The target is a bacterial transcriptional regulator family protein from Hyphomicrobiales.

Target sequence: MVGILAEAGILEVNGDDNRVSFGKLMYIYGSSYLRENSTLERGKNAVDRLAEQTGETCELCVRHNNRQLIVHTALGSRPLRISSEAGSEIPLPWTASGRVLLSSWSEREIKELFEANDYILPNQRAIDPDSFVTECHSAKSMSTFTTVGLINSFSQCIAAPVTDASGNIEATICFVLPLDIPSSRKSELEDELIATAHKISI

Starting binder sequence: SSVFKQKAVDSNGIVLYFLHFFKDPDDIDDDPGDKSLVKRKVNIIEDKKTGELETYARNGHVEQIQLTDDELEEALAAIQ

Every structure and binding outcome here is a prediction from a modeled interface, not a measurement.

The first design swaps binder lysine 7 to threonine in strand 1 and valine 38 to phenylalanine in a loop. Lys7 pairs backbones with target Ser83, and Val38 rests on target Trp94. The predicted effect is strongly negative, so the start remains the running best. No reliable pose emerges. Phenylalanine may crowd Trp94, but either swap could be responsible.

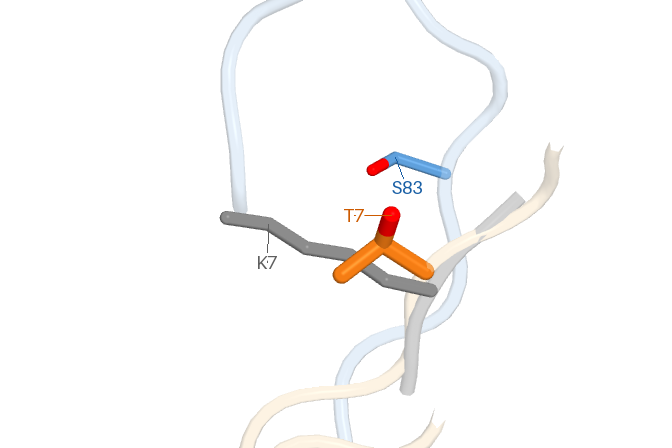
Lysine 7 to threonine beside target Ser83, with the old side chain gray, the new one orange and target residues blue. Dashes in these pictures mark polar contacts in a single prediction; the text counts only contacts that most of the models share.

The next design swaps binder valine 9 to glutamate in strand 1 and valine 62 to asparagine in a loop. Val9 pairs backbones with target Arg81, and Val62 touches target Asn123. This is a better predicted binder and becomes the running best. Glu9 keeps the pairing and adds packing and a salt bridge with Arg81, while Asn62 has no steady contact. Charge complementarity is the likely gain.

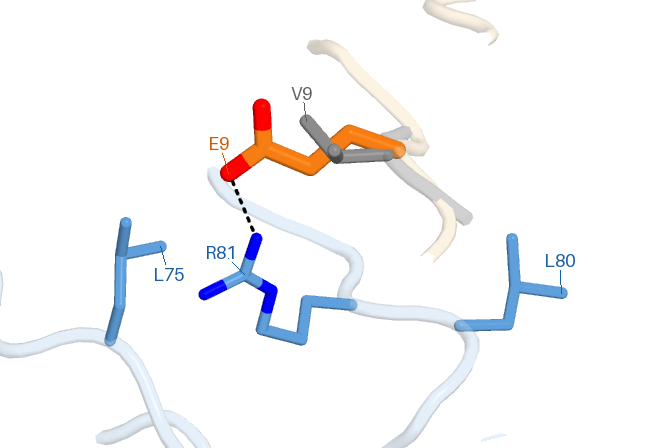
Valine 9 to glutamate, with target Leu80 and Arg81.

Binder glutamate 9 to tryptophan comes with phenylalanine 22 to asparagine in strand 2. Glu9 bridges to target Arg81, and Phe22 lies against target Pro91 and Trp94. The pair is predicted to weaken binding greatly and is dropped. The binder cannot be placed confidently, perhaps because a charge pair and hydrophobic packing disappear together.

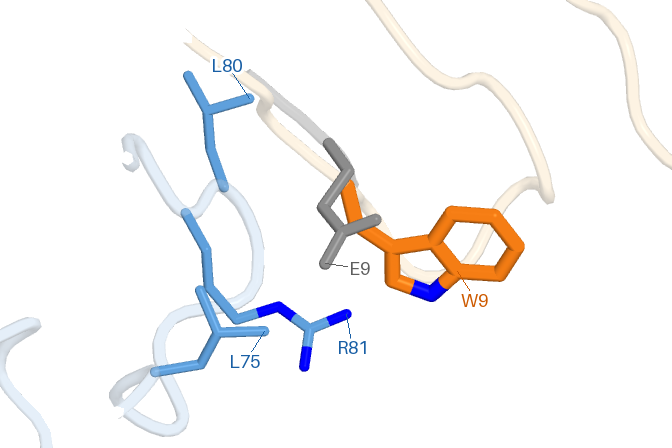
Glutamate 9 to tryptophan, laid onto the earlier pose, with target Leu75, Leu80 and Arg81.

At the end of binder strand 1, aspartate 10 to alanine accompanies serine 11 to aspartate in the adjoining loop. Asp10 grazes target Pro79 and Leu80, and Ser11 pairs backbones with Pro79. The predicted effect is positive, and both swaps carry forward. Ala10 remains peripheral. Asp11 keeps the pairing, packs against Pro79 and takes over Glu9's salt bridge to target Arg81, suggesting that position 11 places the acid better.

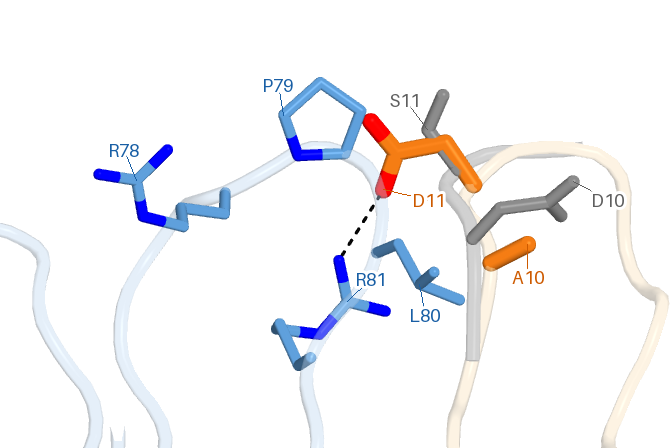
Aspartate 10 to alanine and serine 11 to aspartate, with target Arg78 through Arg81.

Another design swaps binder alanine 10 to aspartate and aspartate 11 to glycine. Ala10 skims target Pro79 through Arg81, while Asp11 holds Pro79 and Arg81. It is a poorer predicted binder, and the running best stands. Neither new residue makes firm contact. Glycine removes the charge and may loosen the loop, which would explain the lost backbone bond.

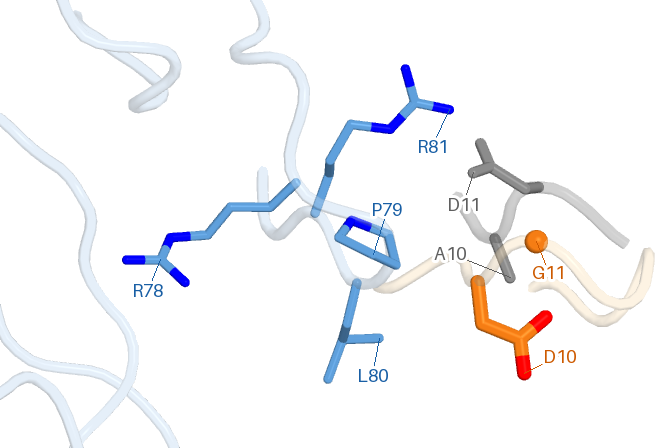
Alanine 10 to aspartate and aspartate 11 to glycine, with target Arg78 through Arg81.

In binder strand 2, histidine 20 to isoleucine changes a residue resting on target Pro122. The swap is predicted to strengthen binding and joins the running best. Ile20 touches the same proline, while binder Phe4 loses contact with target Ile151. A nonpolar side chain plausibly suits the proline ring better than polar histidine does.

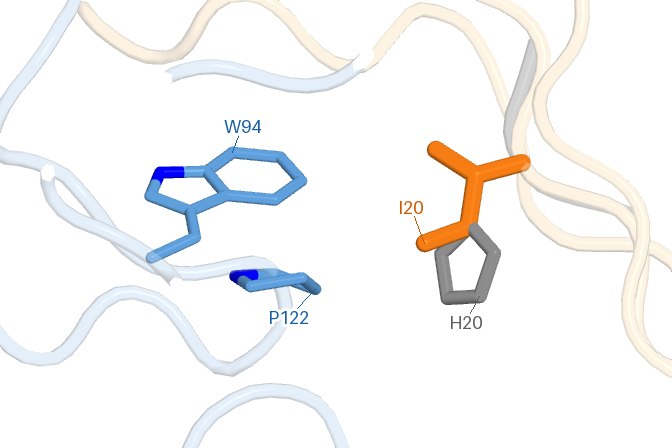
Histidine 20 to isoleucine, with target Trp94 and Pro122.

Two binder loop swaps follow, aspartate 11 to isoleucine and lysine 35 to serine. Asp11 engages target Pro79 and Arg81, and Lys35's backbone hydrogen-bonds to target Asn117. This much poorer predicted binder is set aside. Both backbone bonds survive, but the Arg81 bridge shifts to Glu9, and binder Asp34 and Ser36 lose target Gln124 and Ile120, respectively. Either the missing acid or a disturbed loop around Ser35 could be costly.

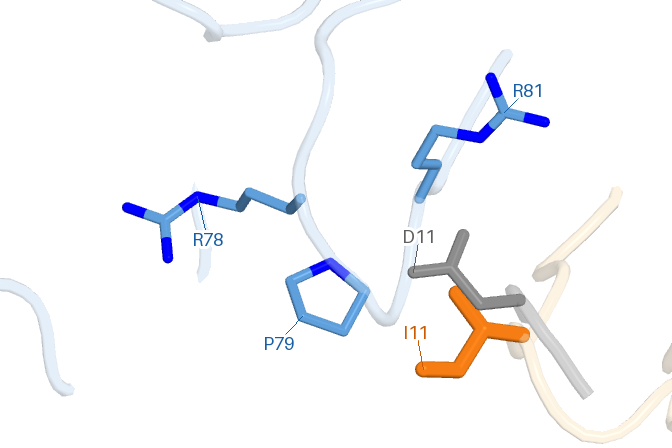
Aspartate 11 to isoleucine, with target Arg78, Pro79 and Arg81.

Binder glutamate 9 to tyrosine is paired with aspartate 34 to threonine in a loop. Glu9 pairs backbones with target Arg81, and Asp34 hydrogen-bonds to target Gln124. The predicted effect is negative, so neither is kept. Both bonds persist, and Tyr9 packs against target Leu75 and Arg81. Among other shifts, however, binder Asp11 loses its backbone pairing and salt bridge, possibly displaced by the bulky ring.

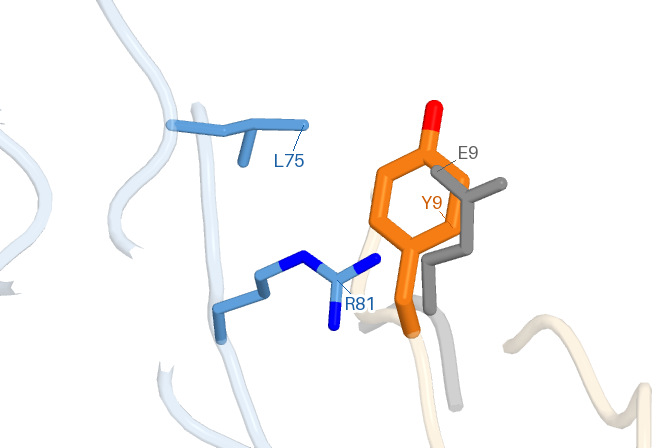
Glutamate 9 to tyrosine, with target Leu75 and Arg81.

Glycine 60 to serine alters a binder loop residue whose backbone bonds to target Gln124. Predicted binding is about the same, and the running best keeps glycine. Ser60 makes the same bond, so a small side chain seems tolerated without adding anything.

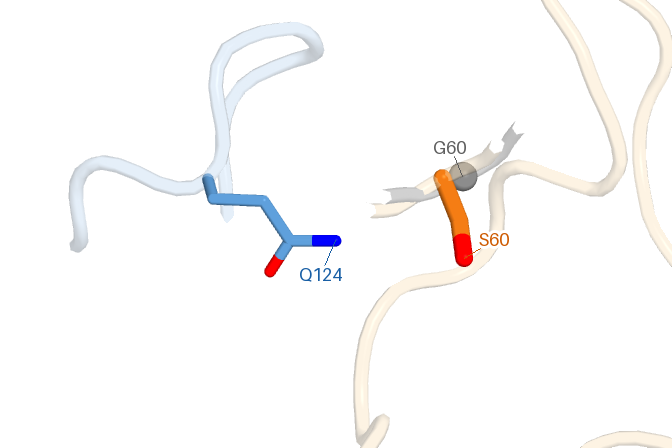
Glycine 60 to serine, with target Gln124.

Next come binder alanine 8 to methionine in strand 1 and leucine 37 to asparagine in a loop. Ala8 touches target Leu80, and Leu37 touches target Asn117. The predicted effect is neutral, and neither carries forward. Met8 extends to target Ile82 and Phe154, and Asn37 still meets Asn117, though binder Lys35 loses its bond there. Gains and losses may cancel.

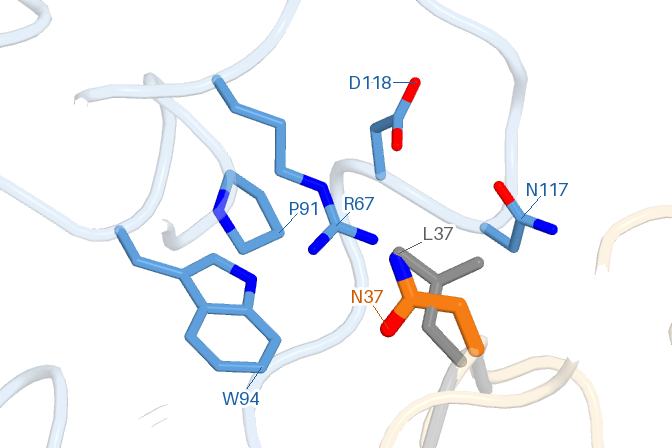
Leucine 37 to asparagine, with target Trp94, Asn117 and Asp118.

Binder lysine 5 to isoleucine, in strand 1, comes with leucine 37 to glycine. Lys5 meets target Glu85 through backbone pairing, packing and a salt bridge, while Leu37 leans on target Asn117. Predicted binding hardly changes, leaving the running best in place. Ile5 keeps everything but the bridge, and Gly37 only brushes Asn117. The lost contacts may be dispensable, or offset by new ones to target Arg67 and Glu89.

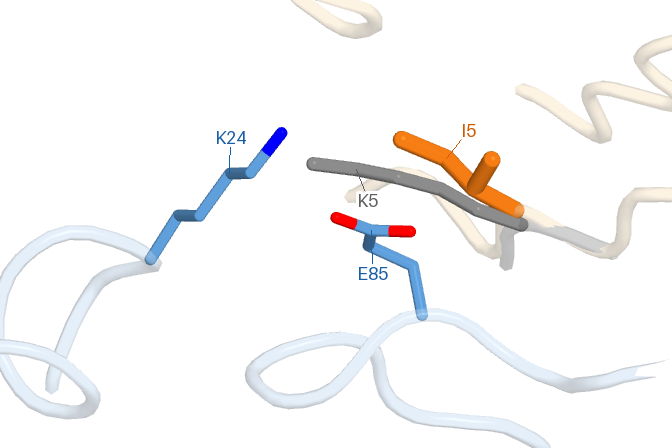
Lysine 5 to isoleucine, with the old binder laid onto the new pose beside target Lys24 and Glu85.

Within binder strand 1, lysine 7 to glutamine accompanies alanine 10 to arginine. Lys7 pairs backbones with target Ser83, and Ala10 skims target Pro79 through Arg81. This is a comparable predicted binder and is not adopted. Gln7 preserves the pairing, which probably needs no particular charge, and Arg10 packs against target Leu80 without evident net benefit.

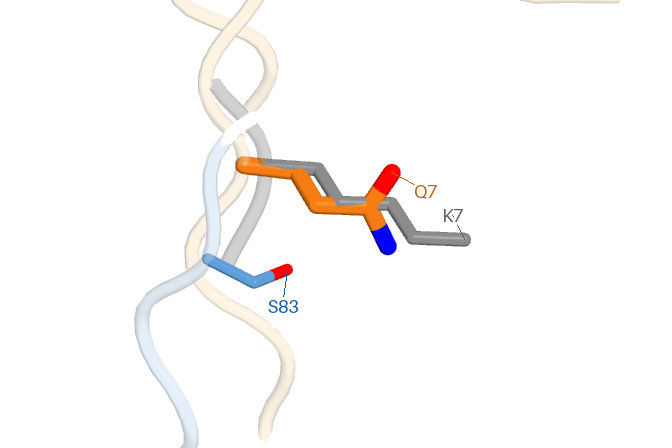
Lysine 7 to glutamine, with target Ser83.

Binder alanine 10 to aspartate is now made alone, at the same light contact with target Pro79 through Arg81. The predicted effect is neutral, so alanine stays. Asp10 bonds to Arg81 through its backbone. This suggests that position 11 drove the earlier gain and loss when positions 10 and 11 changed together.

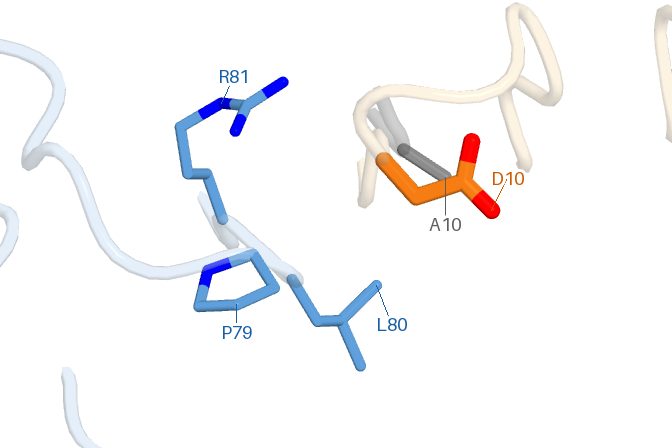
Alanine 10 to aspartate, with target Pro79, Leu80 and Arg81.

Binder phenylalanine 22 to alanine is combined with isoleucine 28 to lysine in a loop. Phe22 covers target Pro91 and Trp94, and Ile28 touches target Asn117. The swaps are predicted to weaken binding sharply and are discarded. No dependable pose results. Both designs lacking Phe22 end this way, suggesting that its ring matters, although neither isolates it.

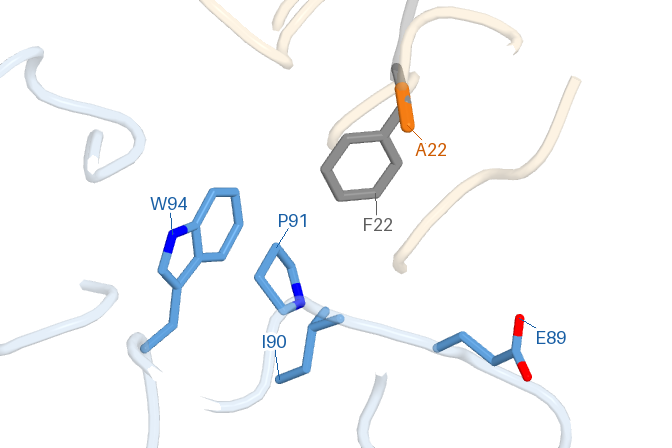
Phenylalanine 22 to alanine, with target Ile90, Pro91 and Trp94.

Binder lysine 41 to valine, in strand 3, comes with histidine 61 to lysine in a loop. Lys41 packs against target Pro122 and hydrogen-bonds to its backbone, while His61 grazes target Gln124. This better predicted binder becomes the running best. The new residues only brush those partners, which does not explain the gain. Binder Phe4 and Phe18 now reach target Ile151, and binder Leu16 reaches target Phe154. That hydrophobic packing may outweigh contacts lost by binder Ile20, Asp34 and Lys35.

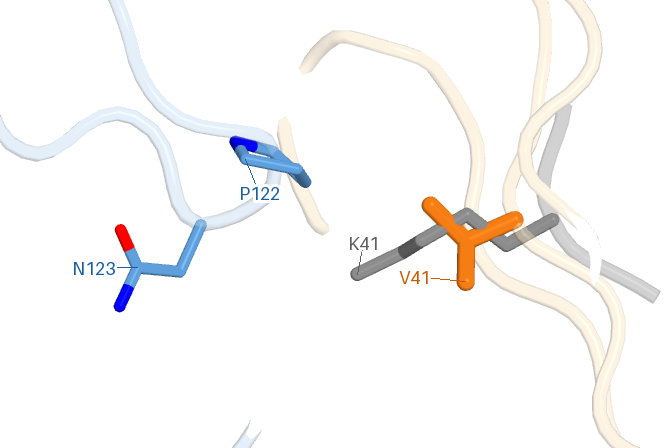
Lysine 41 to valine, with target Pro122 and Asn123.

This design is the overall best, a far better predicted binder than the start, with a confidently modeled interface. It carries Glu9, Ala10, Asp11, Ile20, Val41, Lys61 and Asn62.

Final binder sequence: SSVFKQKAEADNGIVLYFLIFFKDPDDIDDDPGDKSLVKRVVNIIEDKKTGELETYARNGKNEQIQLTDDELEEALAAIQ

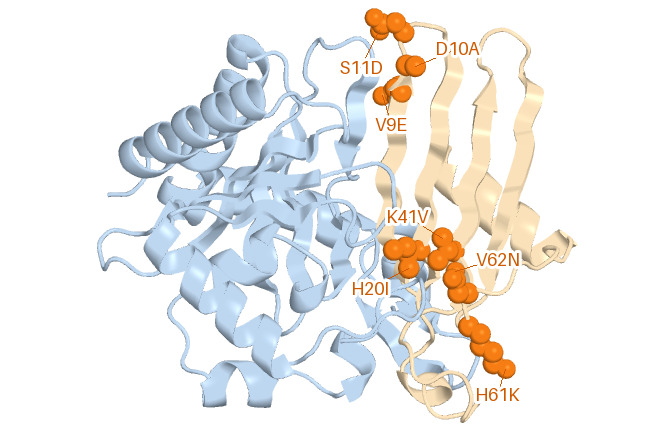
The whole final complex, with the target pale blue, the binder pale orange and side chains differing from the start as orange spheres.

The predictions favor a binder whose positions 5, 7, 9 and 11 pair backbones with target Glu85, Ser83, Arg81 and Pro79. They favor an acid near Arg81, best supplied here by Asp11 alongside Glu9. Hydrophobic packing accompanies this strand: binder Phe4 against target Ile70, Ile90 and Ile151, binder Leu16 and Phe18 against target Phe154, and binder Phe22 against target Pro91 and Trp94. Near target Pro122, they prefer isoleucine to histidine at binder position 20, and Val41 in combination with Lys61.

Binder positions 10 and 60 tolerate the swaps tried, and added contacts alone do not ensure stronger predicted binding. The predictions argue against removing Asp11 or Phe22, placing a large aromatic at position 9, or combining Thr7 with Phe38, though each of these cautions rests on paired swaps.